# Mutating a minibinder against a Doc family toxin

The target was a bacterial death-on-curing (Doc) family toxin from a type II toxin-antitoxin system, and the binder was an 83-residue miniprotein.

Target sequence: MSIFWLTQRDIRHFYAELLSEHGGLAGAPNEGALDSTLARPHNLLAYEPESSLARLAASYAFGFARNHCFPDGNKRIALTAIGVFLYVNGKELIASETDAALTIESVAGGETSEEELAAWIEGNSRLLDDAGQVP

Starting binder: MSDKEEKDERRLSDAIHLLERLEERSKKKSSSRDQFLISAVQLVIERTIKDIYESIDDDDLTPELDALMERVDRFLEYLRKRR

Modelled complex:
């Protein structure tokens, strides 16, 4: 199964868009943290080749929520990474905005593990084919 | 080398399929938040297509892959005009 991955350029674009919407201090990312975070799901798949899309999305988001890649907006980047990664791979996140925000806040605060995040993503995602199109 | 050719063709086919679906979704009424997601996904897919193109060697170019690339190019052109 061929997976479409996120790149540093993609994440920098998300940051720029989110910063434009929210304001705040613009700044270069911590490049080491960004590279390390983007490598996480690739390393996971190498060790666990049967990893689900939810597990891979959680690997991205856990890293972004905790590794302080950017001066601001890391939780919003984590949520964006989940949504975009699932979508480009044929799934969508169907959680409410409030539930998603609380979940990522809990990850950032150390109250939700990466495995718990993966389970939450799995339970709140569906195939795009099931997106509710009426025949 | 048919394995690489088959992989390139499959990846490009998957990408254009997603892009076509995304375009159909964008024609419907959507919130500003949906528009952000659509825009972000489209950017990633288009970047992915460029990466696939750059990975294709002339030695790997079959008539089937060439036809698929032409279809993708036409759809990207259509999207540019539909602003």
């Amino acid at each position: 199964m061929s997976i479409f991955w996120l790149t540093q350029r993609d994440i920098r674009h998300f940051y720029a868009e989110l910063l434009s919407e929210h304001g705040g201090l613009a700044g270069a990312p911590n490049e080491g943290a960004l590279d390390s975070t983007l490598a996480r799901p690739h390393n996971l798949l190498a060790y666990e080749p049967e990893s689900s899309l939810a597990r891979l999305a959680a690997s991205y988001a856990f890293g972004f929520a905790r590794n302080h890649c950017f001066p601001d907006g890391n939780k919003r980047i984590a949520l964006t990474a989940i949504g975009v990664f699932l979508y480009v791979n044929g799934k969508e996140l169907i959680a409410s905005e409030t539930d998603a925000a609380l979940t990522i806040e809990s990850v950032a605060g150390g109250e939700t593990s990466e495995e718990e995040l993966a389970a939450w993503i799995e339970g709140n995602s569906r195939l795009l084919d099931d997106a509710g199109q009426v025949p | 080398m048919s394995d690489k050719e088959e992989k390139d063709e499959r990846r490009l086919s998957d990408a254009i399929h997603l892009l076509e679906r995304l375009e159909e979704r964008s024609k419907k009424k959507s919130s500003s938040r949906d528009q952000f997601l659509i825009s972000a996904v489209q950017l990633v897919i288009e970047r992915t297509i460029k990466d696939i193109y750059e990975s294709i060697d002339d030695d790997d170019l079959t008539p089937e892959l060439d036809a698929l690339m032409e279809r993708v190019d036409r759809f990207l052109e259509y999207l540019r005009k539909r602003r």

The site combined a largely nonpolar surface on the target's helices, including F14, V84, Y87 and V88, with its N-terminal loop around S2 and F4. Acidic target residues such as D10, E17 and E97 lay along the edges. The binder met this surface with helices 1 and 2.

Every structure and binding outcome here was computed, and none came from experiment. Each round tested a mutation on the template, meaning the best design up to that point.

## Round 1: F36→L

Under F36→L, the predicted interface became neither stronger nor weaker, and the template was kept. On binder helix 2, the phenylalanine had rested against target E17, L18 and T80, whereas the smaller leucine met E21 instead. The aromatic ring therefore appeared dispensable.

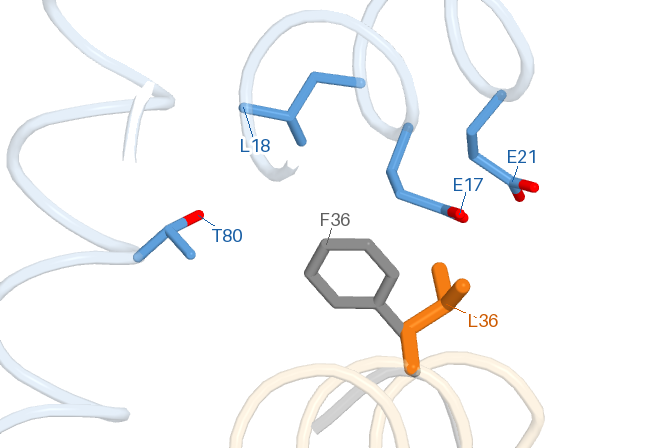
F36→L beside target E17, L18, E21 and T80, with the old side chain in gray, the new one in orange and target residues in blue. Here and below, any dashes link polar atoms that lie close in one sampled model; the text counts only contacts that most of the models share.

## Round 2: V44→A

Introducing V44→A weakened predicted binding, so it was dropped. This helix 2 valine had nestled among target L6, D10, F14, V84 and V88, but alanine only grazed D10, V84 and V88. Binder I45 picked up target V88, while binder R11 lost target S2 and F4, and binder L43 lost target H13. Removing the valine's methyl groups probably left a mostly hydrophobic pocket underfilled.

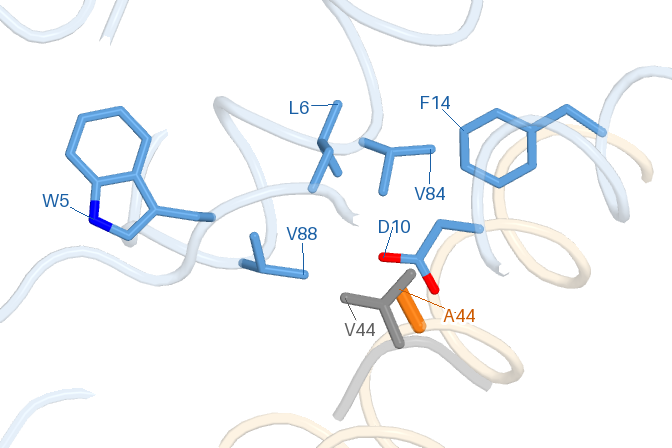
V44→A with target W5, L6, D10, F14, V84 and V88.

## Round 3: L18→F

Computationally, the binder carrying L18→F bound less favorably than the template, which stayed in place. The leucine on helix 1 had touched target F4 and V88, and the ring lay against Y87 and V88.

Binder R21 traded target L128 for a salt bridge to D130, binder I45 reached target F4, and binder R11 lost its hold on target S2 and F4. These shifts suggested that the bulky ring disturbed the seating of helix 1.

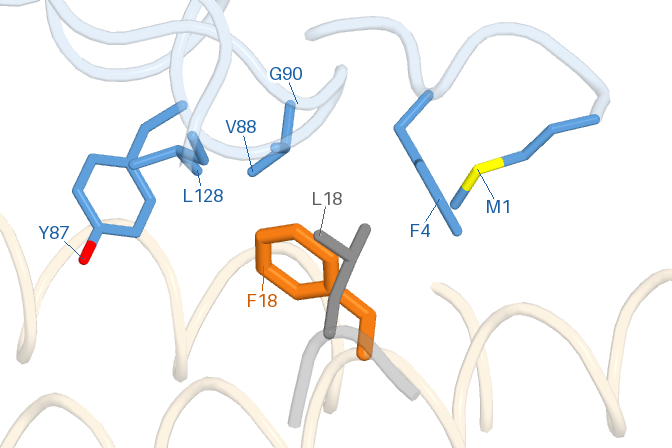
L18→F with target M1, F4, Y87, V88, G90 and L128.

## Round 4: L37→F

Under L37→F, the predicted interface became stronger, and this design became the template. The helix 2 leucine had covered target G83 and V84. Phenylalanine kept both and extended to Y87. Glycine has no side chain, so G83 plausibly left room for a broad ring to lie against the target helix and meet the tyrosine.

Binder R21 also gained contact with target D129 and a salt bridge to D130, while binder R25 lost its salt bridge to target E92. The ring's own packing may thus have been only part of the benefit.

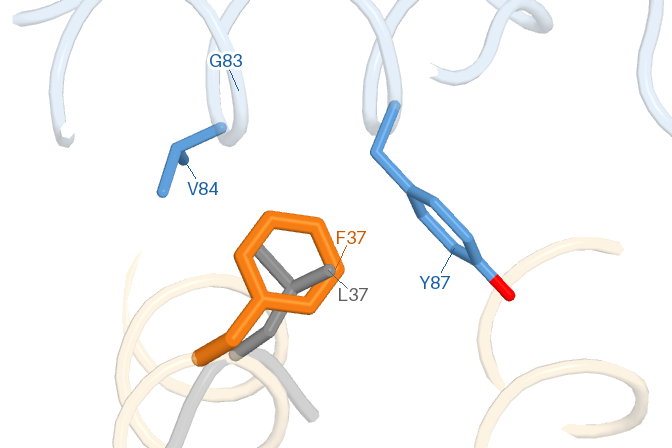
L37→F with target G83, V84 and Y87.

## Round 5: R47→E

When R47→E entered the template, modelled binding weakened, and the mutation was discarded. The helix 2 arginine had formed a salt bridge with target D10, hydrogen-bonded to the backbone of W5 and leaned on T7. Glutamate paired with target R9 instead, but also put negative charge near D10. Binder R11 lost target F4, and binder R21 lost target D129 and D130.

The new ion pair probably could not offset the repulsion and the missing backbone bond, which a carboxylate cannot donate.

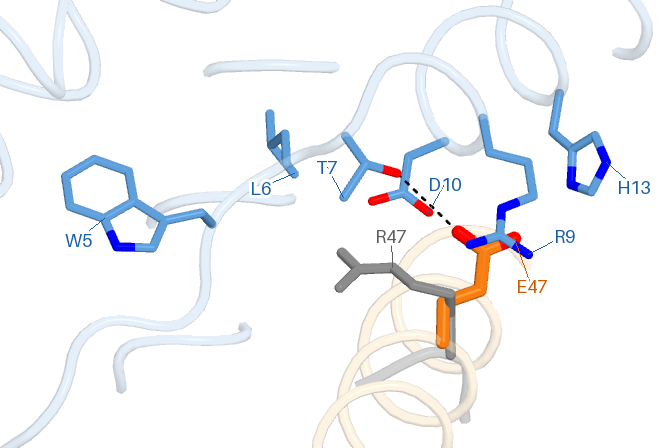
R47→E with target W5, L6, T7, R9, D10 and H13.

## Round 6: R11→D

The binder carrying R11→D was computed to bind more favorably than the template and replaced it, carrying F37 forward. In the outgoing template, this helix 1 arginine had only rested on target F4, without the hydrogen bond to S2 seen in the starting design. Aspartate kept the F4 contact and hydrogen-bonded to S2, although binder R21 stopped packing against target D130.

A short hydrogen-bond acceptor may have engaged the serine more steadily than a long, flexible arginine could.

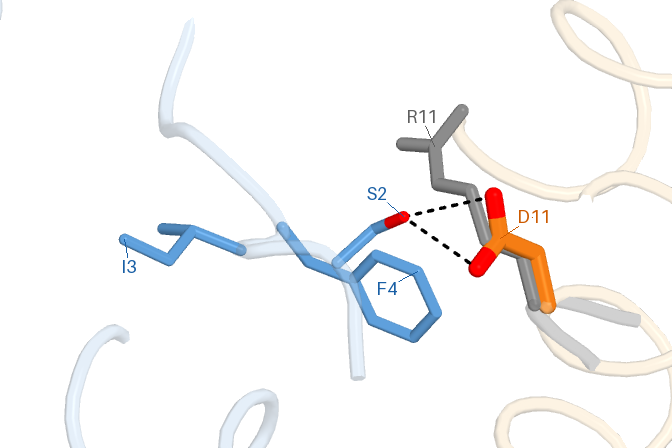
R11→D with target S2, I3 and F4.

## Round 7: V44→M

Under V44→M, the modelled interface became weaker, so valine stayed. Methionine retained target L6, D10, V84 and V88 and reached F4 and W5, but lost F14. Touching additional residues did not make a better fit. Together with the alanine result, this suggested a pocket suited to a compact, branched side chain, with both smaller and longer ones losing F14.

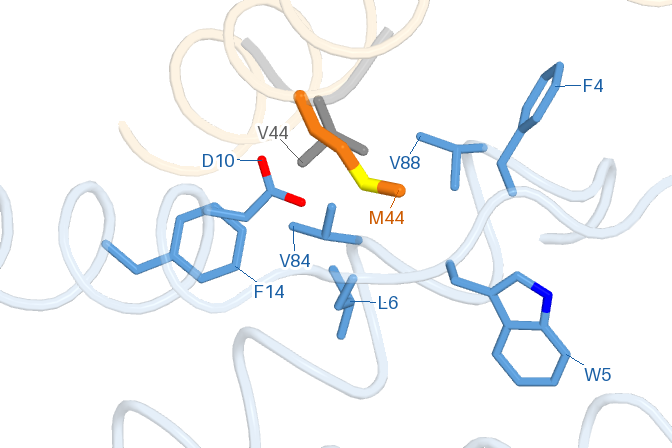
V44→M with target F4, W5, L6, D10, F14, V84 and V88.

## Round 8: L18→V

Introducing L18→V left predicted binding essentially unchanged, and it was not adopted. Leucine had touched target V88 in this template, and valine touched both Y87 and V88. Binder R21 gained a backbone hydrogen bond with target Y87, and binder I45 met target F4.

Phenylalanine had reached the same target residues and fared worse, so size or shape probably mattered more here than which residues were touched.

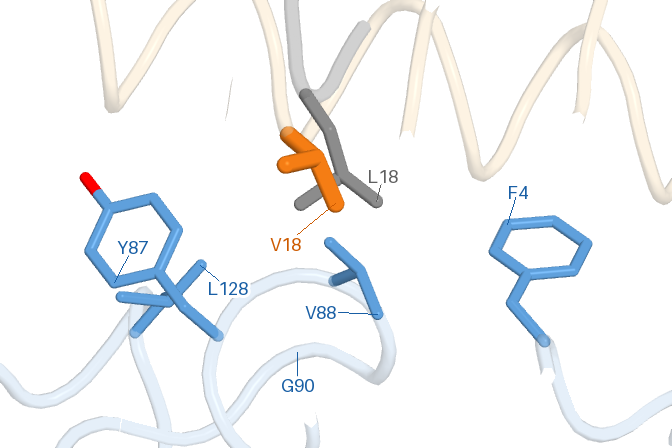
L18→V with target F4, Y87, V88, G90 and L128.

## Round 9: L43→I

Computationally, the L43→I binder bound comparably to the template, so leucine remained. On helix 2, leucine had lain against target D10 and H13, and isoleucine kept only H13. Nonpolar contact with a charged aspartate was probably worth little.

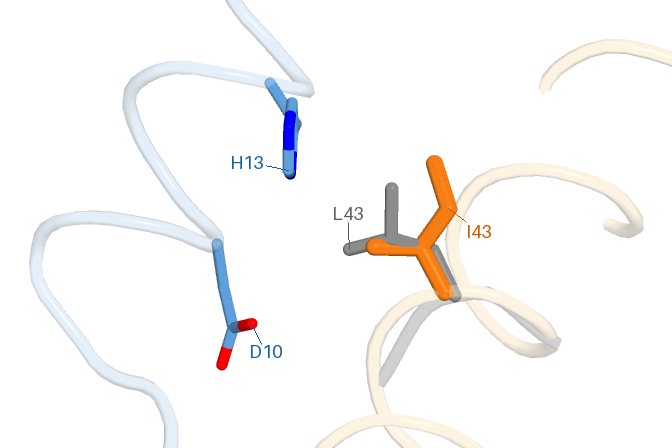
L43→I with target D10 and H13.

## Round 10: E24→D

Under E24→D, the predicted interface was neither stronger nor weaker, and the template stood. Neither side chain at this helix 1 position made lasting contact with the target. Shortening it while keeping its charge gave the interface little to respond to.

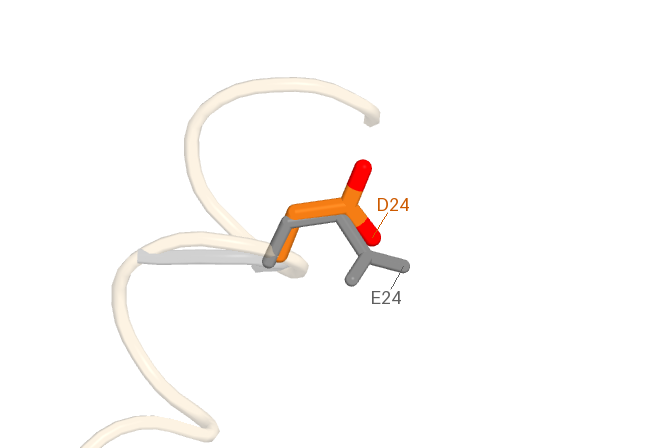
E24→D, with no target residue near enough to be drawn.

## Round 11: D14→A

With D14→A introduced, expected binding stayed about level, and the mutation was set aside. The helix 1 aspartate had rested on target F4, whereas alanine touched M1. Binder K7 gained a hydrogen bond to target S2, and binder D11 added packing and a bond to that serine's backbone. The target's N-terminal loop seemed to accept alternative contacts of similar value.

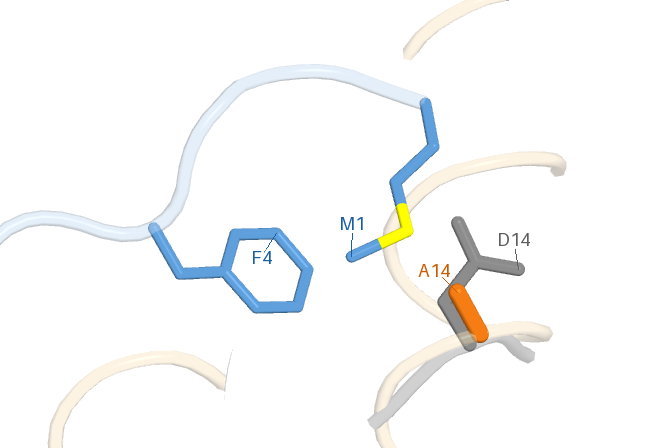
D14→A with target M1 and F4.

## Round 12: A40→L

In the models, the A40→L binder bound about as well as the template, which was retained. Alanine on helix 2 had touched target F14, and leucine added E17. One helical turn away, binder F36 gave up target T80 and met E21. The extra bulk may simply have redistributed the packing between these neighbors.

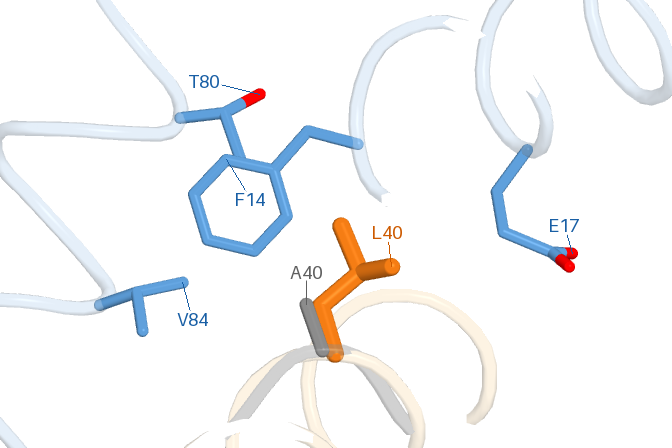
A40→L with target F14, E17, T80 and V84.

## Round 13: R33→D

Under R33→D, the computed interface held about the same strength, and arginine was kept. It had packed against target E97 and formed a salt bridge with it from helix 2. Aspartate lost both interactions and sat near the like charges of target E21 and E97, while binder F36 gained target F14.

The contacts did not explain why this reversal was tolerated, though water may have screened the charges.

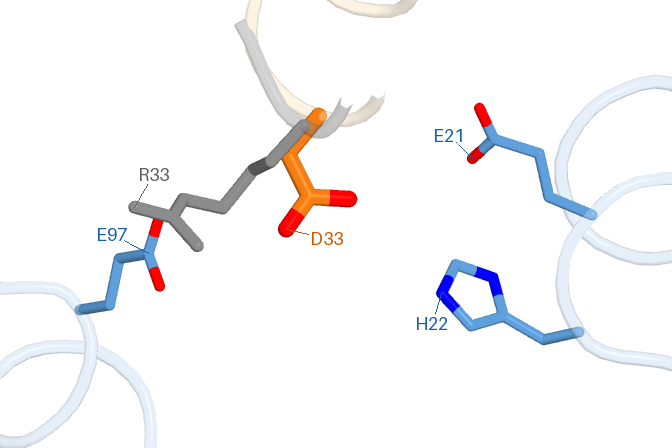
R33→D with target E21, H22 and E97.

## Round 14: R33→N

Placing R33→N in the template left predicted binding essentially unchanged, so it was not carried forward. Asparagine replaced the salt bridge to target E97 with a hydrogen bond. Positive, negative and neutral side chains had now fared alike, suggesting that this ion pair contributed little.

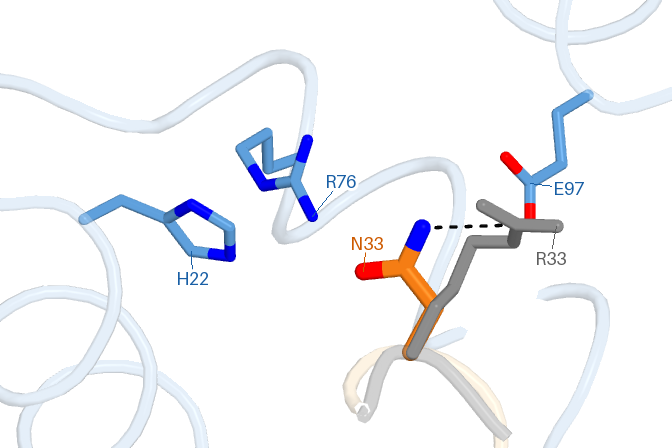
R33→N with target H22, R76 and E97.

## Round 15: L43→N

Computationally, the L43→N binder was on a par with the template, which again remained. Like isoleucine, asparagine kept contact with target H13 and lost D10. That a polar amide served as well as leucine suggested a rim position with little need for hydrophobic burial.

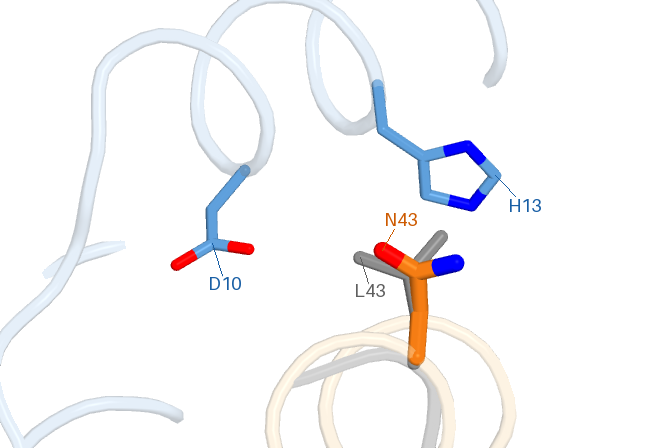
L43→N with target D10 and H13.

## Round 16: V41→L

Under V41→L, the predicted interface became weaker, and valine was retained. Both side chains at this helix 2 position packed against target V84 and Y87, so the contacts alone did not account for the loss. Leucine is longer and branches farther from the backbone, which may have crowded a closely fitted spot.

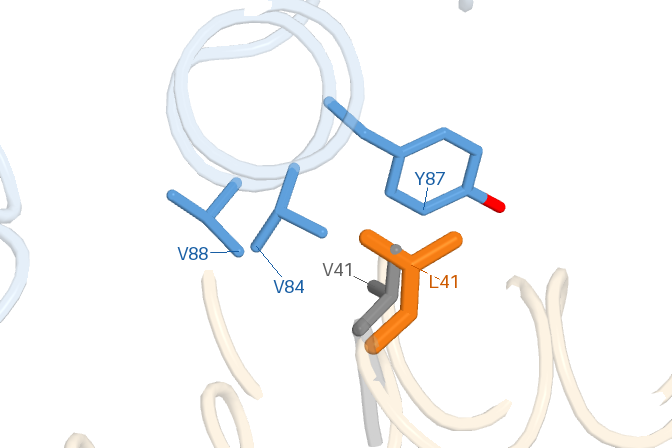
V41→L with target V84, Y87 and V88.

## Round 17: F36→I

When F36→I was introduced, modelled binding stayed much the same, and the template was kept. As leucine had earlier, isoleucine exchanged the ring's contacts with target E17, L18 and T80 for one with E21. This supported the inference that the position was indifferent to the exact hydrophobic shape.

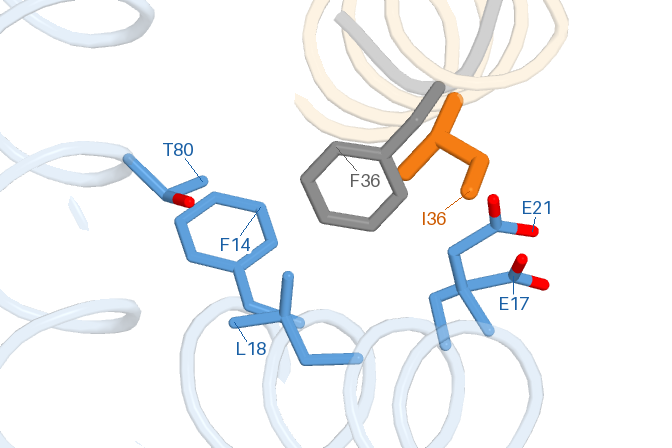
F36→I with target F14, E17, L18, E21 and T80.

## Round 18: A40→F

The binder carrying A40→F was predicted to bind comparably to the template and did not replace it. Alanine had met only target F14, while the ring spread across H13, F14, E17, L18 and T80. However, binder F36 lost target L18 and T80 and moved toward E21. As with leucine, the larger side chain seemed to gain surface at its neighbor's expense.

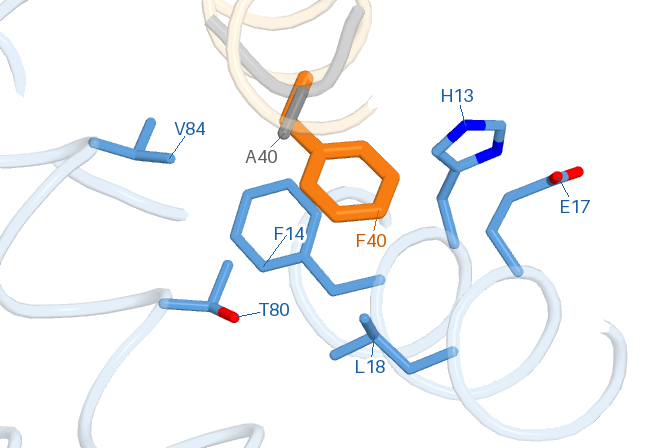
A40→F with target H13, F14, E17, L18, T80 and V84.

## The resulting design

The best design carried R11→D/L37→F. It was predicted to bind better than the starting binder, and its interface was modelled with confidence.

Final binder: MSDKEEKDERDLSDAIHLLERLEERSKKKSSSRDQFFISAVQLVIERTIKDIYESIDDDDLTPELDALMERVDRFLEYLRKRR

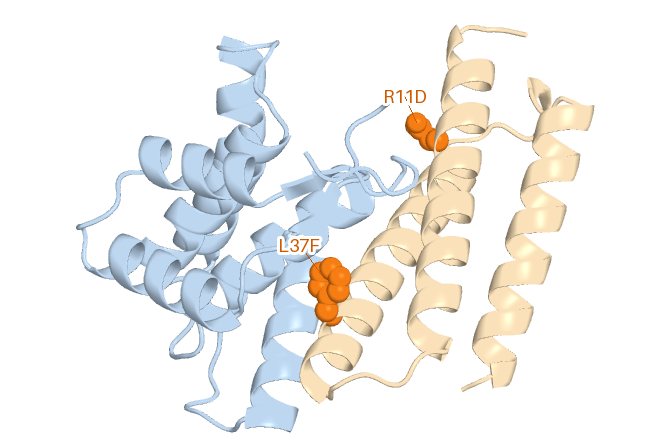
The final complex, with the target in pale blue, the binder in pale orange and the side chains that differ from the start as orange spheres.

## What this target wants from a binder

The predictions favored a closely fitted hydrophobic core on binder helix 2. That meant an aromatic ring at 37 over target G83, V84 and Y87, valine at 41 against target V84 and Y87, and valine at 44 in the pocket lined by target L6, F14, V84 and V88. On helix 1, they favored a modest aliphatic side chain, leucine or valine, at 18 beside target V88.

Around this core, the models preferred aspartate at binder 11, hydrogen-bonded to target S2, and arginine at 47, engaging target D10 and the W5 backbone. Binder positions 14, 24, 33, 36, 40 and 43 tolerated the substitutions tried, without predicted gain.

The changes to avoid, according to the predictions, were shrinking or lengthening binder V44, enlarging V41, placing a bulky ring at 18 and putting negative charge at 47 next to target D10.